Student: The target is Immunity protein 26, from Gammaproteobacteria: MAIKHKAGSVVKIELESGEFCFAHVLKDPLIAFYDLKVKEIPPINVLINSPILFKVWVMKYAVTSGRWPIIGQSPLTEELRAPVTFFKQSPMNDNLFLYRNSEIQDGPVSAGDCEGLERAAVWDPEHIEDRLRDHFLGVPNKWVESLKIK

The starting minibinder is: MIEIEREGDLIIFRKGEYSAYLDTETGYANPKKGDKRAPILPIVKEDYDDEKIKKVGEYLIDLAEEVLK

Tutor: Every structure and effect we discuss is computed, and none comes from a measurement.

Student: What does E46D, in a binder loop, do?

Tutor: It is predicted to be helpful. Glu46 only grazes the target's Ser90 and Met92, and the shorter Asp46 grazes just Met92. Nearby, binder Tyr48 now rests against Met92, while binder Pro42 loses a backbone hydrogen bond to target Lys88. Shortening the side chain while keeping its charge may give Tyr48 room to settle. This mutant becomes the incumbent, the design on which we build.

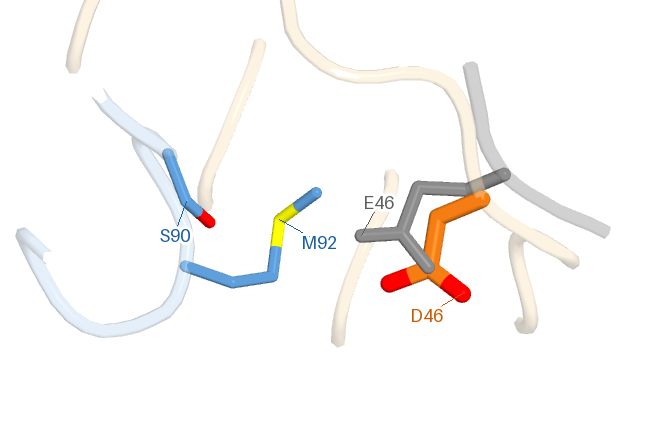
E46D beside target Ser90 and Met92, with the old side chain gray, the new one orange and target residues blue. In every panel, a dashed line is a polar contact in that particular model; some don't hold up in repeat predictions, and the text doesn't count them.

Student: And D46Y at the same position?

Tutor: The calculation strongly disfavors it. Tyr46 hydrogen-bonds to target Ser90 and lies against Met92, and binder Pro42 regains its bond to target Lys88. However, binder Tyr48 loses its contact with Met92. The two rings may compete for that surface, which would explain why a short residue suits position 46. Asp46 stays.

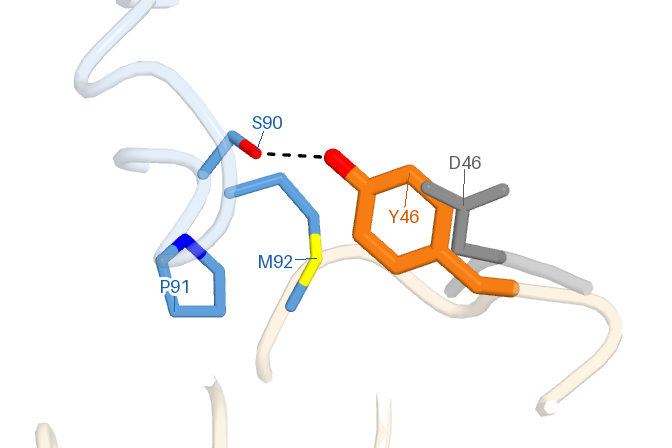
D46Y with target Ser90, Pro91 and Met92.

Student: How does Y59R fare in the binder's helix?

Tutor: Its predicted effect is negative. Tyr59 leans on target Pro91 and Lys150. Arg59 keeps Pro91 and forms a salt bridge with target Asp94, but gives up Lys150, and binder Val56 shifts from target Met92 to Pro91. A flat ring probably covers this patch better than a flexible, charged chain does, so the incumbent keeps its tyrosine.

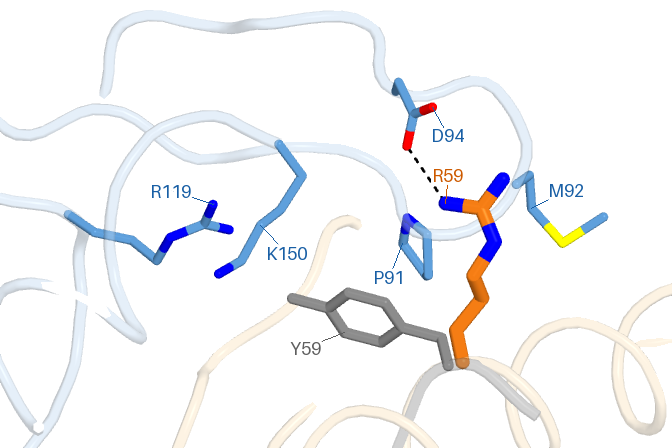
Y59R among target Pro91, Met92, Asp94, Arg119 and Lys150.

Student: What about V67L, at the end of that helix?

Tutor: It is predicted to be very harmful, and Val67 stays. Both side chains sit against target Trp143 and Ser146, and Leu67 even adds a backbone hydrogen bond to target Lys142. The contacts do not explain the loss.

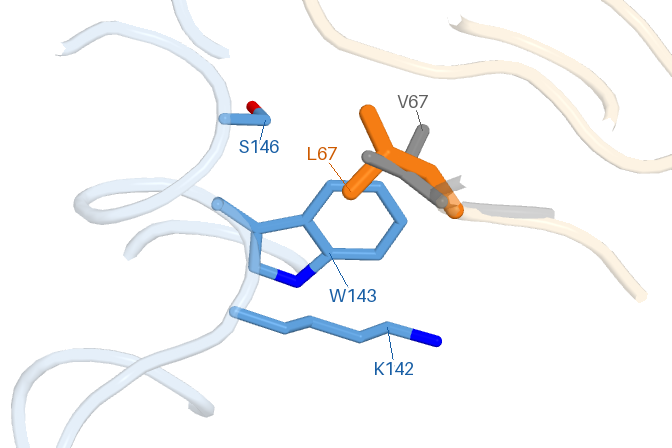
V67L next to target Lys142, Trp143 and Ser146.

Student: Suppose I40M, in the binder's fifth strand, comes with L63R in the helix.

Tutor: Together they are predicted to destabilize the complex greatly, and neither is kept. Met40 preserves the backbone pairing of Ile40 with target Val122 and adds packing there. Leu63 only brushes target Ser146, whereas Arg63 hydrogen-bonds to its backbone but brings positive charge close to target Arg119 and Lys150. Binder Pro42 gains packing against target Lys88, while binder Val56 and Tyr59 lose target Met92 and Lys150, respectively. Charge repulsion is a plausible cause, though neither substitution is tested alone.

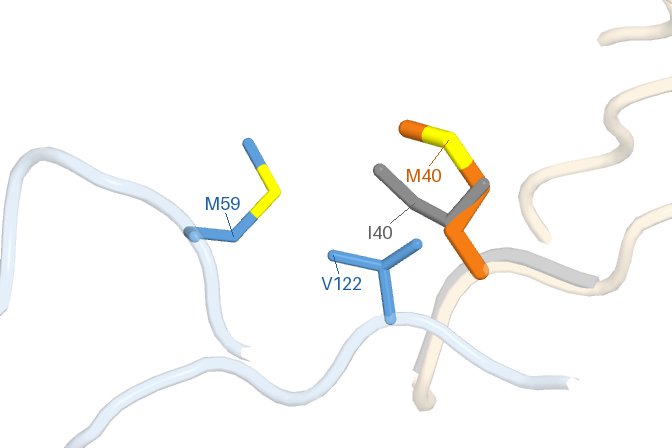
I40M with target Met59 and Val122.

Student: And E5K in the first strand, paired with I43L in a loop?

Tutor: That pair is favored by the calculation. Binder position 5 makes no lasting contact with the target as either residue. Ile43 rests on target Pro91, while Leu43 only skims it and Lys88, and binder Pro42 recovers its backbone hydrogen bond to Lys88. Leucine may let the neighboring backbone sit more comfortably, but the credit cannot be divided. Both substitutions enter the incumbent.

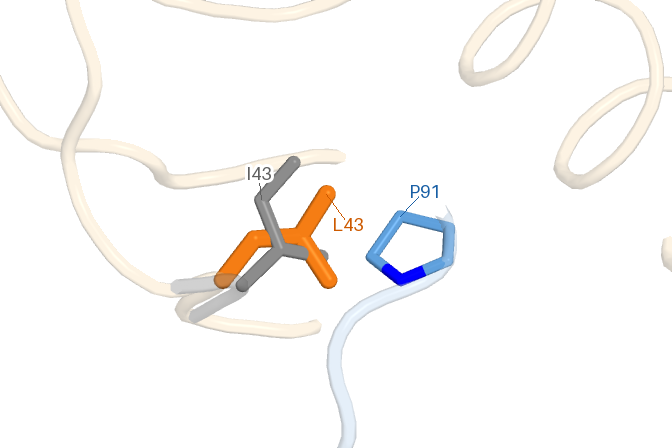
I43L beside target Pro91.

Student: What happens with P42I in the fifth strand plus V56W in the helix?

Tutor: The predicted effect is strongly negative. Pro42 lies against target Trp57 and Ala120 and bonds to Lys88, but Ile42 merely brushes target Ala120, Ala121 and Leu147. Trp56 contacts target Pro91 where Val56 contacted Met92. Binder Glu51 picks up Met92, yet binder Lys55 loses its hydrogen bond there, and binder Tyr59 and Val67 part from target Pro91 and Ser146. Such scattered changes suggest that added bulk shifts the whole binder, though either substitution could be responsible. Both are dropped.

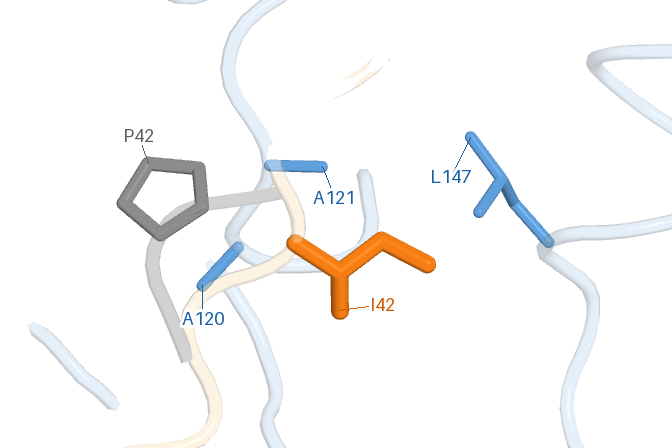
P42I near target Ala120, Ala121 and Leu147, with the old binder overlaid on the new pose.

Student: How about R37F, in the loop before that strand?

Tutor: It is heavily disfavored by the calculation. Arg37 forms a salt bridge with target Asp124 and a backbone hydrogen bond to target His127. Phe37 keeps the backbone bond and presses against both residues, but cannot pair with a carboxylate. Packing seems a poor replacement for that charge interaction, and Arg37 remains.

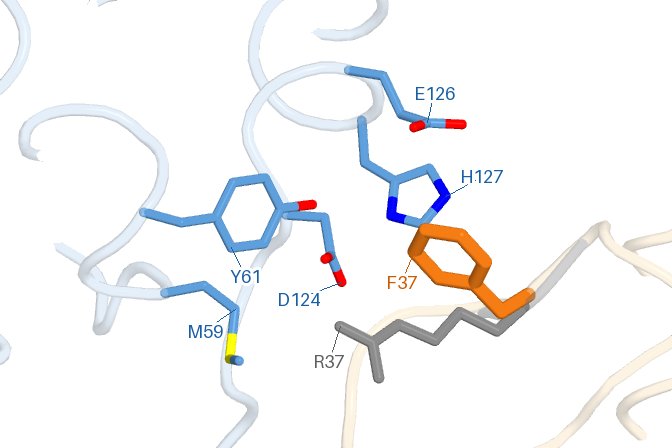
R37F among target Met59, Tyr61, Asp124, Glu126 and His127.

Student: What does the charge reversal K55E do in the helix?

Tutor: It is predicted to be very harmful. Lys55 lies along target Met92 and hydrogen-bonds to its backbone. The mutant cannot be placed reliably on the target, so its contacts are unknown. A glutamate side chain cannot donate a hydrogen bond as lysine's does, which may be part of the reason. Lys55 is retained.

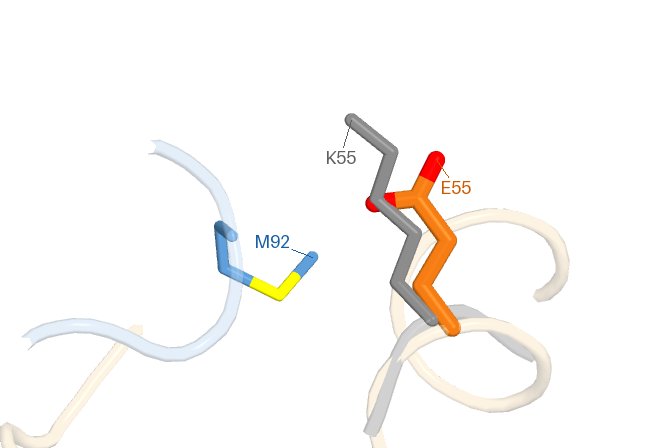
K55E beside target Met92.

Student: And P42V by itself?

Tutor: This one is predicted to stabilize the complex. Val42 keeps proline's packing against target Trp57 and Ala120, and trades the bond to target Lys88 for a backbone-to-backbone hydrogen bond with Ala120. Binder Pro39 also gains contact with target Leu147. Valine has the backbone NH that proline lacks, so it probably extends the strand pairing. Isoleucine has that NH too, but made no such bond alongside V56W, so fit presumably matters as well. Val42 joins the incumbent.

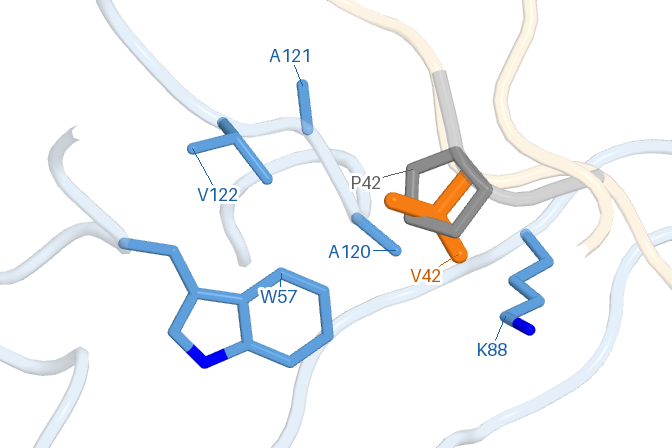
P42V with target Trp57, Lys88, Ala120, Ala121 and Val122.

Student: What about its strand neighbor, with L41F?

Tutor: The calculation disfavors it. Leu41 lightly touches target Arg119, Ala120, Ala121 and Leu147. Phe41 packs more fully against Arg119 and Leu147, and binder Leu43 and Tyr59 gain packing against target Pro91 and Lys150. These added contacts leave the result unexplained, although a rigid ring might crowd the paired strands. Leu41 stays.

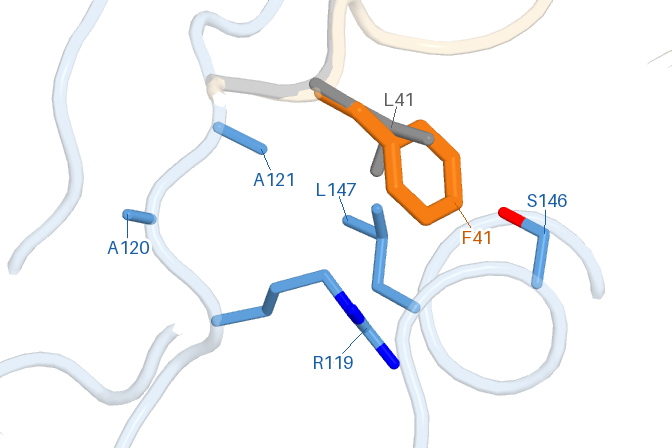
L41F among target Arg119, Ala120, Ala121, Ser146 and Leu147.

Student: Back in the loop, how does R37H fare?

Tutor: Its predicted effect is negative. His37 keeps the backbone bond to target His127 and packs against it, but the salt bridge with target Asp124 becomes a hydrogen bond. Binder Val44 also loses target Phe97. The penalty is smaller than phenylalanine's, which suggests that a polar partner for Asp124 partly replaces a charged one. The incumbent keeps Arg37.

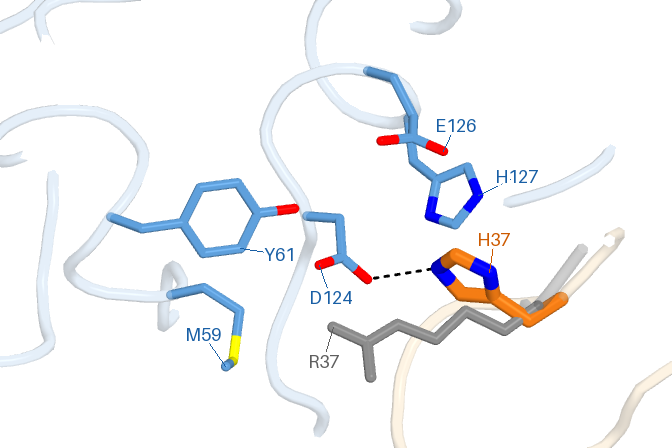
R37H with target Met59, Tyr61, Asp124, Glu126 and His127.

Student: And K52Y in the helix?

Tutor: It is predicted to be harmful. Lys52 rests on target Met92, and Tyr52 covers Pro91 as well. Binder Tyr59 gains target Lys150, but binder Lys55 loses its hydrogen bond to the Met92 backbone. The ring may disturb that bond from one helical turn away. Lys52 is kept.

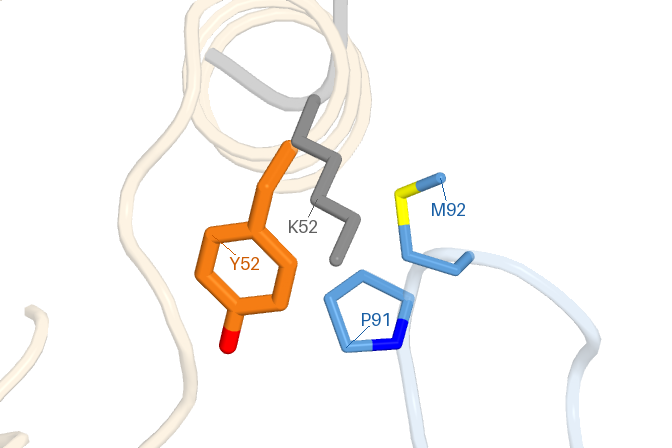
K52Y next to target Pro91 and Met92.

Student: What does L68F do in the binder's tail?

Tutor: It is predicted to be harmless, with no clear gain. Phe68 sits against target Trp143 just as Leu68 does, so either large hydrophobic side chain seems to suit the indole ring. The incumbent is unchanged.

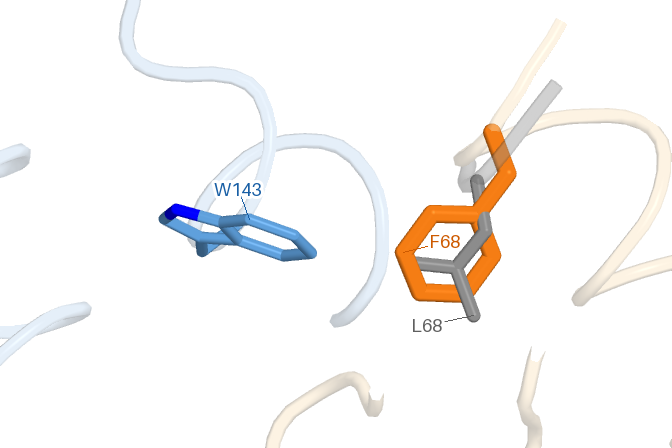
L68F beside target Trp143.

Student: And L68K?

Tutor: That is predicted to destabilize the complex severely. Lys68 leaves target Trp143 for Lys142. Binder Val42 and Val67 lose their packing against target Ala120 and Ser146, although binder Tyr59 gains a hydrogen bond to target Arg119. Removing hydrophobic cover from Trp143 is the likely cost, given that phenylalanine is tolerated. Leu68 remains.

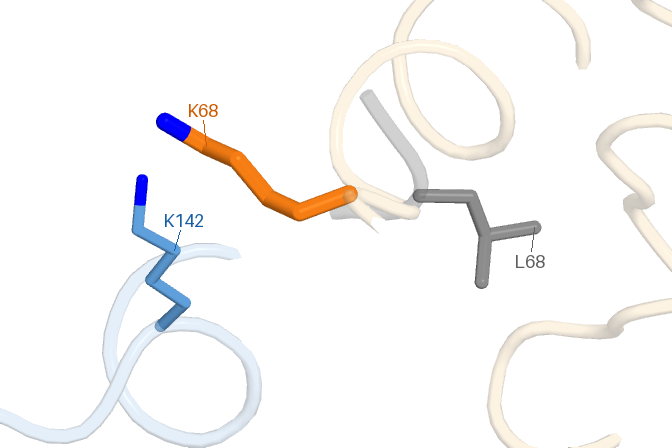
L68K near target Lys142, with the old binder overlaid on the new pose.

Student: How does L41A behave in the fifth strand?

Tutor: The predicted effect is strongly negative. Ala41 still skims target Arg119, Ala120 and Ala121 but no longer reaches Leu147. Leucine's light contacts may understate the space it fills. With phenylalanine also disfavored, a medium-sized side chain appears to fit best, and Leu41 is retained.

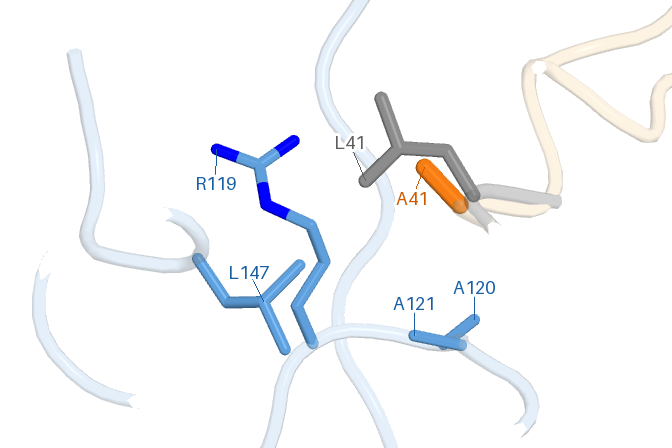
L41A with target Arg119, Ala120, Ala121 and Leu147.

Student: What about the loop substitutions R37K and L68P together?

Tutor: The calculation strongly disfavors the pair, and neither is adopted. Like arginine, Lys37 makes the salt bridge with target Asp124 and the backbone bond to His127. Pro68 keeps target Trp143 and adds Lys142. As with L68K, binder Val67 loses target Ser146 and binder Tyr59 bonds to target Arg119. That resemblance suggests proline disturbs the end of the helix, but a cost from Lys37 cannot be excluded.

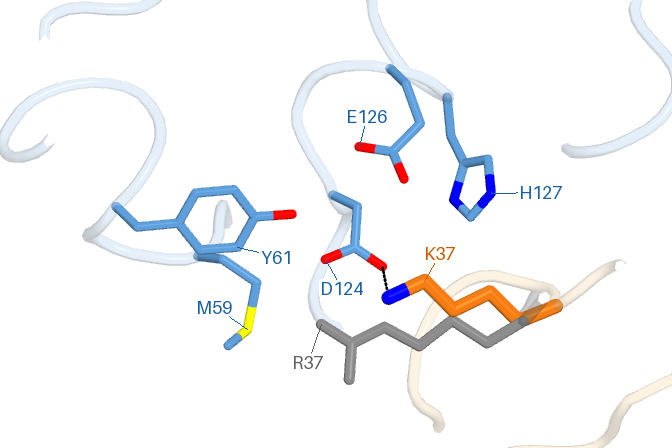
R37K among target Met59, Tyr61, Asp124, Glu126 and His127.

Student: Which design comes out best overall?

Tutor: The one carrying E5K, P42V, I43L and E46D. The calculation favors it greatly over the start and models its interface with confidence. Its sequence is: MIEIKREGDLIIFRKGEYSAYLDTETGYANPKKGDKRAPILVLVKDDYDDEKIKKVGEYLIDLAEEVLK

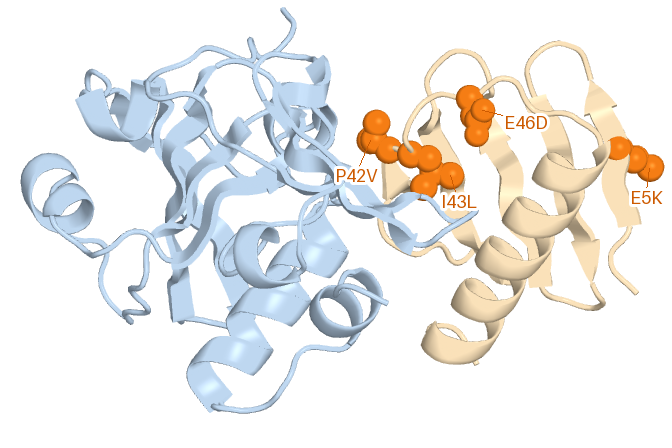
The final complex, with the target pale blue, the binder pale orange and the side chains that differ from the start as orange spheres.

Student: So what does this target want from a binder?

Tutor: The predictions favor a binder strand whose Ile40 and Val42 pair with the backbone of target Val122 and Ala120, with valine against target Trp57 and a medium-sized leucine at 41. Before that strand, they favor Arg37 as a positive partner for target Asp124. After it, binder Val44 meets target Lys88 and Phe97, and a short aspartate is preferred at 46.

They also favor hydrophobic cover for target Trp143 from binder Ala38, Pro39, Val67 and leucine or phenylalanine at 68. Along the binder's helix, Val56 and Tyr59 cover target Pro91, while Lys52 and Lys55 lie against target Met92, with Lys55 bonding to its backbone.

The calculation argues against aromatic rings at binder positions 37, 41, 46 and 52, alanine at 41, glutamate at 55, arginine at 59, leucine at 67 and lysine at 68. More tentatively, it disfavors positive charge near target Arg119 and Lys150. Several disfavored mutants gain contacts, so a new contact should be weighed against what it may displace.